Q: The target is a transcriptional regulatory protein from Clostridium, possibly just one domain of it.

Target sequence: MRERIRYMRAIYSLTQKEIGNALGCAKQYITNIEKNRVNATDEKLEEILLITVKLGEAKKHGNFDEIMQELINTRKEIIEKEK

Starting nanobody, numbered sequentially along the chain: QVQLQESGGGLVQAGGSLTLSCAVSGLTFSLYSMGWFRQAPGKEREFVAAIDRDGGATYYTDSVKGRFTISRDNAKNTVFLQMNSLKPEDTAVYYCAAAEYGEDYISGTPDDYDYWGQGTQVTVSS

Structure prediction before any mutation:
């Protein structure tokens, strides 16, 4: 799974920072996961892969900024409800 | 007022098991990465394990890898450390810690943690 995340990110020309922005985590969090420096659940790895593909498809269709902002707003709403 | 309260420490024979708990109040627990640290007499406080906000990623110091498991229950505002195959070298005061990040991240560095518990003693006899 970790190799597939790195591979798909490379194919879509996405940075680790871009993936982190969508998930609300630091760039280094993504780096550590891709390089197998931390343990990660299959659910977490699937979440990262799905976000990578979603952002990559958005880039192909020319709506990357719109999709990124949508992901950020959704995360902010969840955080506010947890407050 | 933020409070972190460790429990579950005690005396155990080598090869035995303990589960530590840390109850957290006064903050929105799901927004904090959590860590466990320990300090043996005459030694500096050292990193043991860390867990991200939703439990999706964990990190361990090499000496406990395969023996200890960090986990969390965000509904109960509690982080756990399951300690198996305990050794006399695991004898220490164990501290839980909470880190507030603008972005989620796992850290083994004590200075990255904003809140600390008072500690619970674990003693492993040979």
């Amino acid at each position: 799974m970790r190799e597939r995340i790195r591979y798909m990110r490379a194919i879509y020309s996405l940075t680790q920072k871009e993936i982190g922005n969508a998930l609300g985590c630091a760039k280094q969090y993504i780096t550590n996961i891709e390089k197998n420096r931390v343990n990660a659940t299959d659910e977490k790895l699937e979440e990262i892969l799905l976000i990578t593909v979603k952002l990559g498809e958005a880039k192909k269709h020319g709506n990357f900024d719109e999709i990124m902002q949508e992901l950020i707003n959704t995360r902010k709403e969840i955080i506010e409800k947890e407050k | 007022q933020v409070q972190l309260q460790e429990s579950g420490g005690g005396l155990v024979q080598a090869g035995g098991s303990l589960t530590l708990s840390c109850a957290v109040s006064g903050l929105t627990f799901s927004l904090y990465s959590m860590g466990w640290f320990r300090q043996a007499p005459g030694k500096e406080r050292e990193f043991v394990a860390a867990i991200d906000r939703d439990g999706g990623a964990t990190y361990y110091t090499d000496s406990v890898k395969g023996r200890f498991t960090i986990s969390r229950d965000n509904a109960k505002n509690t982080v756990f450390l399951q300690m198996n195959s305990l050794k006399p070298e695991d004898t220490a005061v164990y501290y839980c810690a909470a880190a507030e990040y603008g972005e989620d991240y796992i850290s083994g560095t004590p200075d990255d943690y904003d809140y600390w518990g008072q500690g619970t003693q674990v003693t492993v006899s040979s």

A: All structures and effects here are computed, and none is measured by experiment.

Q: Does the candidate with binder mutations p.Ser30Arg and p.Tyr105Met weaken or strengthen the association?

A: It is predicted to weaken it. In the starting design, our reference, Ser30 in CDR1 hydrogen-bonds to target Glu82, and Tyr105 in CDR3 rests against target Ala26 and Gln28. The candidate has no reliable pose, so its contacts are unknown.

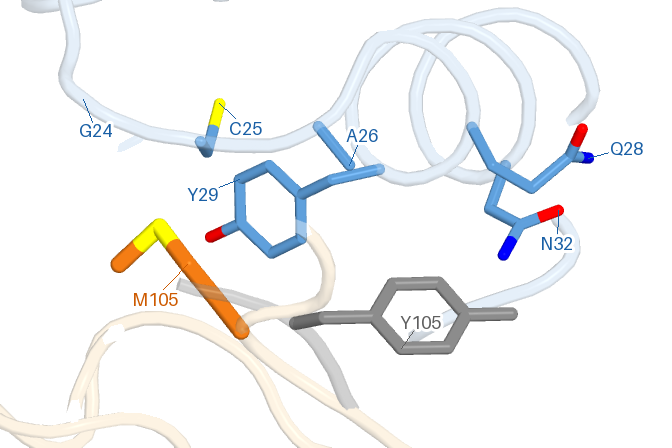
Binder p.Tyr105Met near target Ala26, Gln28 and Tyr29, with the old side chain gray, the new one orange and target residues blue. Each close-up shows one of several predicted models, with close polar atoms joined by dashes; the text goes by what most predictions agree on, which may be fewer bonds.

Q: What would you expect from p.Gly55Tyr with p.Thr58Val, both in CDR2?

A: Expect much weaker binding. Gly55 only grazes target Thr41, while Thr58 holds target Asn39 through backbone and side-chain hydrogen bonding. Valine lacks threonine's hydroxyl and tyrosine needs far more room than glycine, but with no dependable pose, the cause stays open.

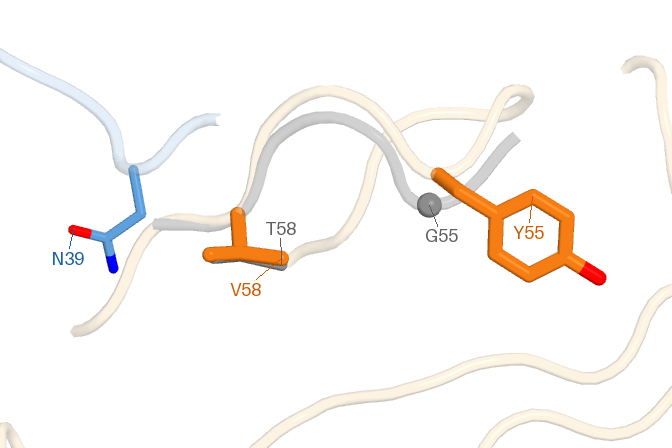
Binder p.Gly55Tyr and p.Thr58Val laid onto the reference pose, with target Asn39.

Q: Give a verdict on p.Arg53Leu with p.Gly55Asp: tighter, looser or the same?

A: Far looser, by prediction, and the binder cannot be placed with confidence. Arg53 and Gly55 just brush target Gly24 and Thr41, respectively, so lost contacts explain little. The CDR2 turn may need glycine's backbone freedom.

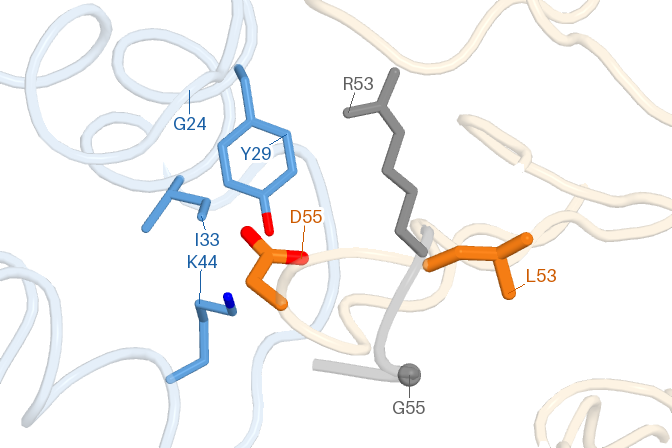
Binder p.Arg53Leu and p.Gly55Asp laid onto the reference pose, with target Gly24, Tyr29, Ile33 and Lys44.

Q: Do p.Thr58Arg and p.Tyr59Leu weaken or strengthen the association?

A: Neither, in the prediction, so the reference stays. Arg58 keeps the backbone pairing with target Asn39 but loses threonine's side-chain hydrogen bond. Leu59 leans on target Val38 as tyrosine does. This suggests that backbone pairing and a hydrophobic neighbor for Val38 suffice here.

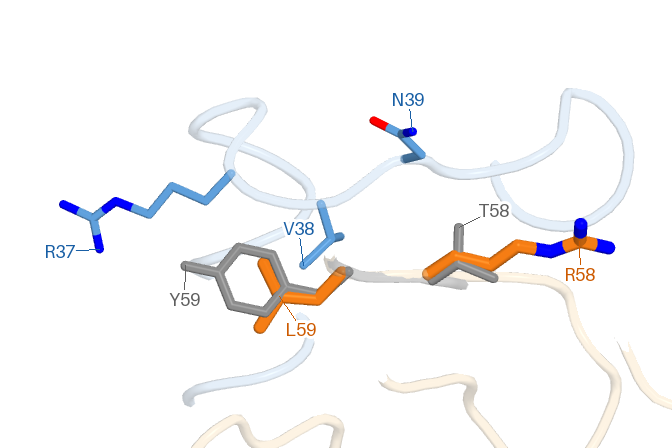
Binder p.Thr58Arg and p.Tyr59Leu beside target Arg37, Val38 and Asn39.

Q: What should we expect from p.Ala57Val with p.Asp104Asn?

A: Expect stronger binding, and this becomes the reference. In CDR2, Ala57 touches only target Tyr29, whereas valine also reaches Ile33 and Val38, plausibly filling a hydrophobic patch better. In CDR3, the uncharged Asn104 retains aspartate's backbone hydrogen bonds to target Gly24 and Ala26 and its contact with Cys25, and adds Tyr29. Either mutation could supply the gain.

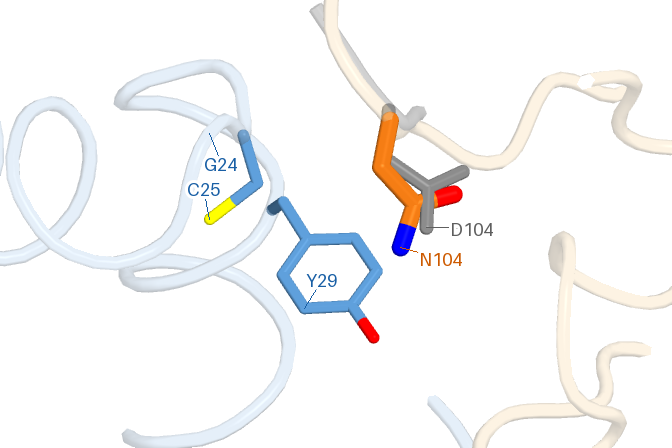
Binder p.Asp104Asn with target Gly24, Cys25 and Tyr29.

Q: What is the verdict on p.Gly56Ala with p.Ala99Leu?

A: Tighter, as modelled, and both carry forward. Ala56 preserves the backbone hydrogen bond to target Thr41 and now nestles against Lys44, which may suit its small methyl group. Position 99 in CDR3 makes no lasting target contact with either residue. Elsewhere, binder Tyr105 picks up target Ala26 again, Val57 loses target Ile33, and Asp54 no longer sits near the like-charged target Glu47. The contributions cannot be separated.

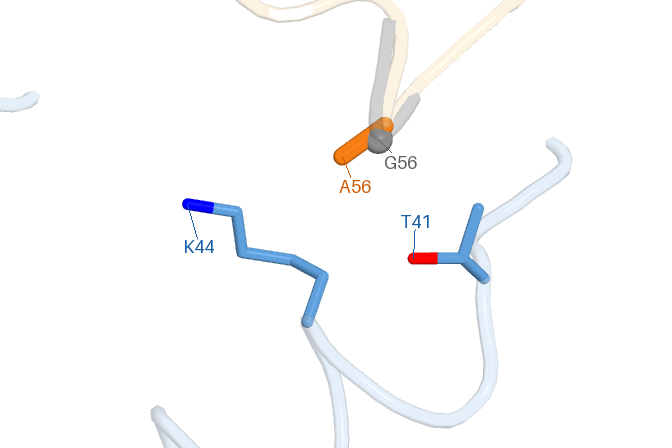
Binder p.Gly56Ala with target Thr41 and Lys44.

Q: Does p.Tyr32Arg with p.Tyr105Arg weaken or strengthen the association?

A: It is predicted to strengthen it, making this the new reference. Position 32 in CDR1 has no consistent target contact before or after, and Arg105 lies against target Ala26 just as tyrosine does. The contacts do not explain the gain.

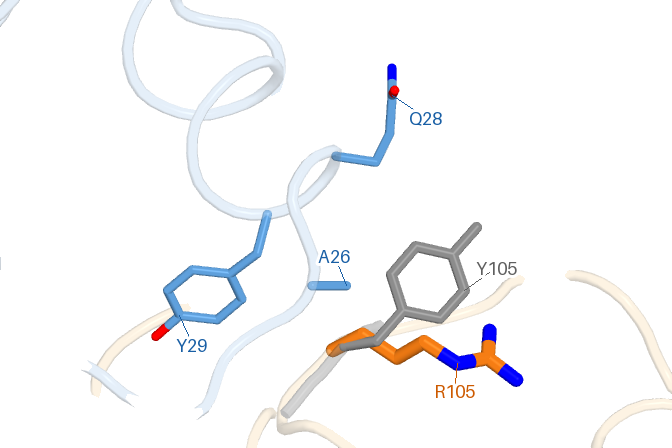
Binder p.Tyr105Arg near target Ala26, Gln28 and Tyr29.

Q: What would you expect if p.Ser30Ala and p.Gly55Asp were applied?

A: Expect much weaker binding, with no trustworthy pose. Alanine removes the hydroxyl that bonds to target Glu82, and aspartate puts a charged side chain where glycine skims target Thr41. Either could be responsible.

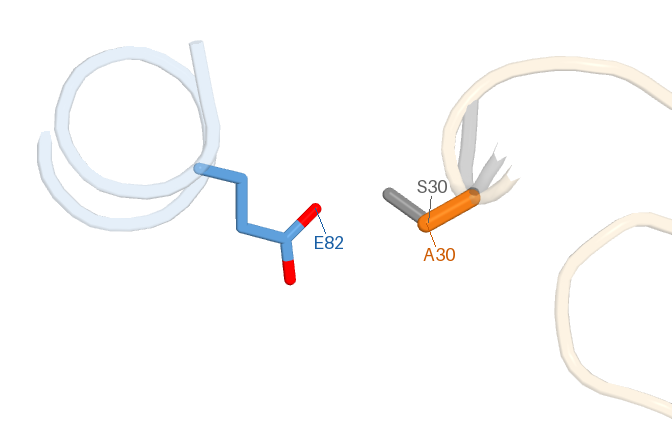
Binder p.Ser30Ala laid onto the reference pose, with target Glu82.

Q: Tighter, looser or the same with p.Val57Leu and p.Ile106Val?

A: Much looser, by prediction, and no clear pose emerges. Val57 in the reference fits against target Tyr29, Val38 and Ala40, while Ile106 in CDR3 hardly reaches Val38. Leucine may be too long for that patch, though the shortening at 106 could also matter.

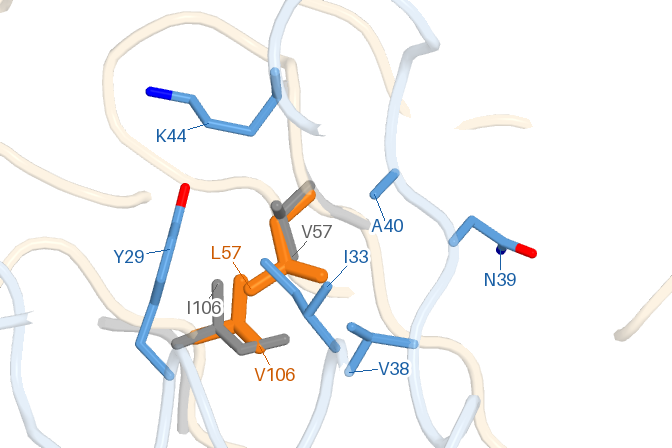
Binder p.Val57Leu and p.Ile106Val laid onto the reference pose, with target Tyr29, Ile33, Val38, Asn39, Ala40 and Lys44.

Q: Do p.Val57Tyr and p.Tyr101Ile weaken or strengthen the association?

A: They are predicted to weaken it greatly, and the binder docks differently. Tyr57 keeps no stable target contact, giving up valine's patch. In CDR3, Tyr101 grazes target Ile79 and Lys83, whereas Ile101 makes a backbone hydrogen bond to target Asn21 and meets Asp65, Met68 and Gln69. A ring at 57 may be too bulky for the original fit.

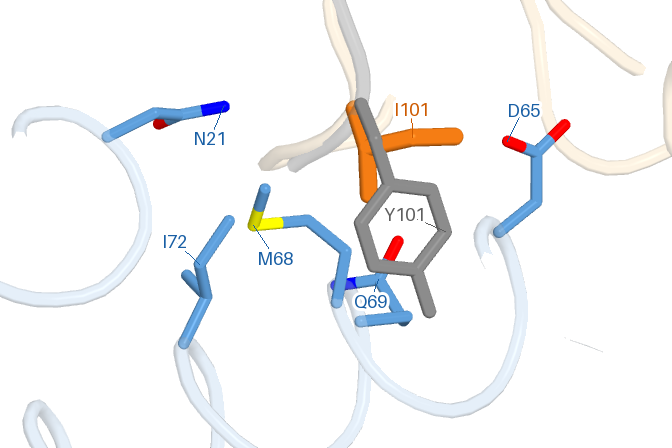
Binder p.Tyr101Ile, with the old binder laid onto the new pose, near target Asn21, Asp65, Met68, Gln69 and Ile72.

Q: What would you expect from p.Asp52Tyr with p.Val57Ala?

A: Expect far weaker binding, without a reliable pose. Asp52 in CDR2 hydrogen-bonds to target Tyr29 and presses against it, and Val57 touches the same residue, so both mutations alter its surroundings. The starting design accommodates Ala57, which makes the bulky Tyr52 the likelier cause, though it is not tried alone.

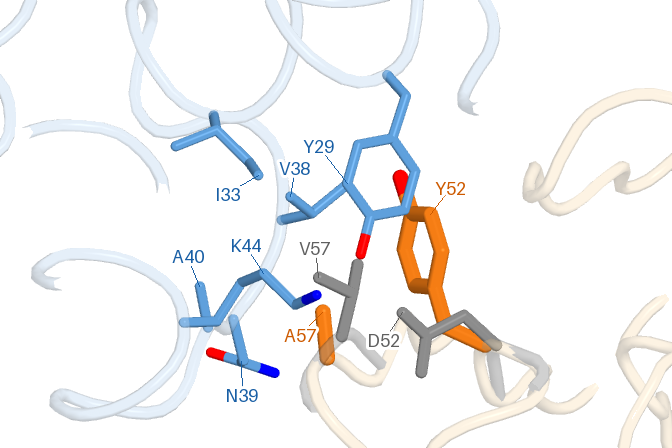
Binder p.Asp52Tyr and p.Val57Ala laid onto the reference pose, with target Tyr29, Ile33, Val38, Asn39, Ala40 and Lys44.

Q: What is the verdict on p.Arg105Lys?

A: Looser, as computed. Arginine rests on target Ala26, whereas lysine only skims Ala26 and Tyr29. Both are positive, so charge alone seems insufficient, and arginine's broad, flat end may give better contact.

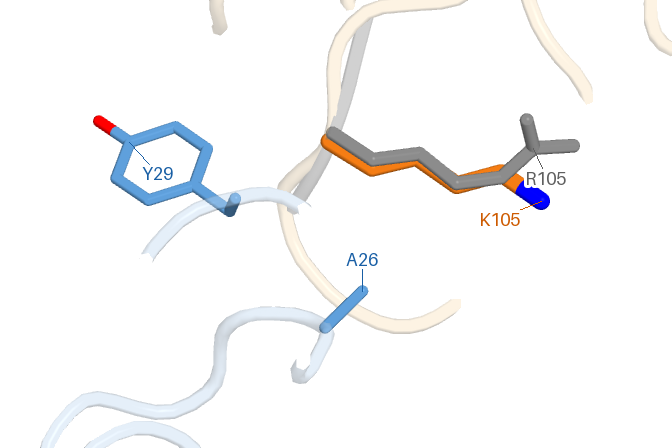
Binder p.Arg105Lys with target Ala26 and Tyr29.

Q: Does p.Ser30Tyr with p.Arg53Lys weaken or strengthen the association?

A: It is predicted to weaken it sharply, leaving the pose uncertain. Tyrosine has a hydroxyl, but holds it much farther out than the serine that bonds to target Glu82. Lysine keeps the charge of Arg53, which scarcely meets target Gly24. Neither effect is isolated.

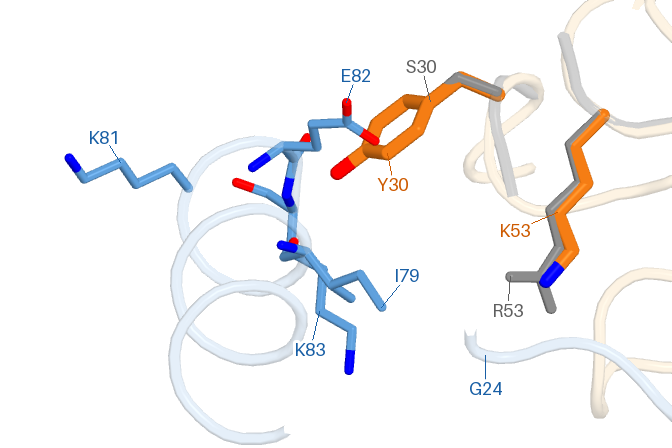
Binder p.Ser30Tyr and p.Arg53Lys laid onto the reference pose, with target Gly24, Ile79, Lys81, Glu82 and Lys83.

Q: What should we expect from p.Tyr101Pro?

A: Expect stronger binding, and this becomes the reference. Tyrosine has only glancing contact with target Ile79 and Lys83, and proline has no lasting contact at all. Contacts do not account for the gain, but proline may stiffen CDR3 in a suitable shape.

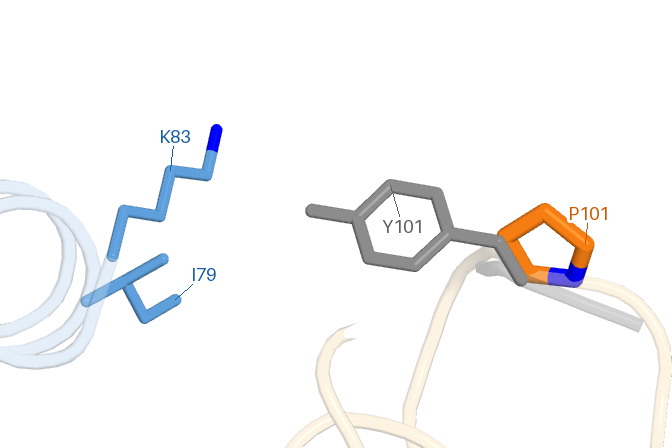
Binder p.Tyr101Pro with target Ile79 and Lys83.

Q: Tighter, looser or the same with p.Tyr59Trp?

A: Looser, by prediction. Tryptophan still lies against target Val38, but binder Asn104 loses its backbone bonds to target Gly24 and Ala26 and its contact with Cys25. In exchange, binder Glu103 pairs with the target's Ala26 backbone, Arg105 bonds to its Leu23 backbone, and Leu31 touches its Glu82. The larger ring seems to shift the fit at a net cost.

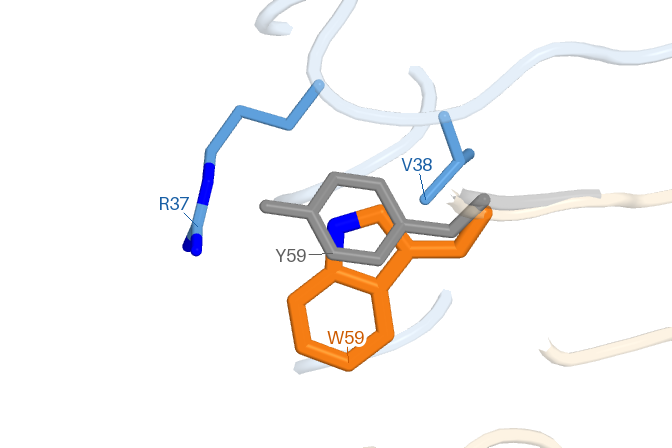
Binder p.Tyr59Trp with target Arg37 and Val38.

Q: Do p.Ser30Glu and p.Gly55Leu weaken or strengthen the association?

A: They are predicted to weaken it greatly, with no convincing pose. Glutamate replaces serine's hydrogen bond donor with a negative charge that could repel target Glu82. Leucine adds bulk where glycine brushes target Thr41. Either may be to blame.

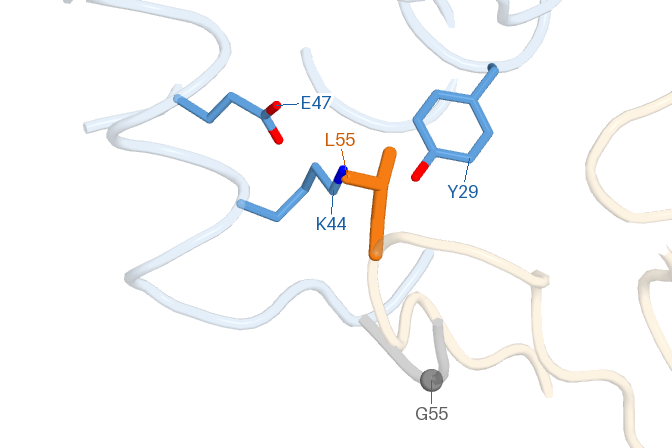
Binder p.Gly55Leu laid onto the reference pose, with target Tyr29, Lys44 and Glu47.

Q: Which design comes out best overall?

A: The one carrying p.Tyr32Arg, p.Gly56Ala, p.Ala57Val, p.Ala99Leu, p.Tyr101Pro, p.Asp104Asn and p.Tyr105Arg. It is predicted to bind far better than the starting design, and its interface is modelled with confidence.

Its sequence: QVQLQESGGGLVQAGGSLTLSCAVSGLTFSLRSMGWFRQAPGKEREFVAAIDRDGAVTYYTDSVKGRFTISRDNAKNTVFLQMNSLKPEDTAVYYCAALEPGENRISGTPDDYDYWGQGTQVTVSS

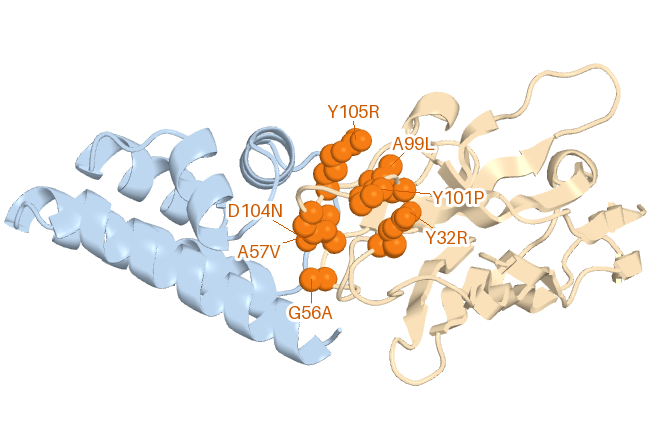
The final complex, with the target pale blue, the binder pale orange and side chains that differ from the start as orange spheres.

Q: What does this target want from a binder?

A: The predictions favor backbone pairing with its loops: binder 56 with target Thr41, 58 with Asn39, and 104 with Gly24 and Ala26. Around these, they favor compact side chains in CDR2, with alanine at 56 and valine at 57 against target Tyr29, Val38 and Ala40. Binder Asp52 bonds to target Tyr29, and Asp54 forms a salt bridge with target Lys44. Position 59 seems to need a hydrophobic residue, tyrosine or leucine, beside target Val38.

In CDR3, the predictions favor proline at 101, asparagine at 104 and arginine at 105, with Glu103 resting on target Cys25 and Ala26. In CDR1, they favor keeping Ser30 for target Glu82 and Leu31 for target Ile79.

They argue against Trp59 and Lys105, each tried alone. Every candidate that replaces Ser30, Asp52, Arg53 or Gly55, or goes larger than valine at 57, also fares worse, although these always come with another mutation, so the evidence against each is less direct.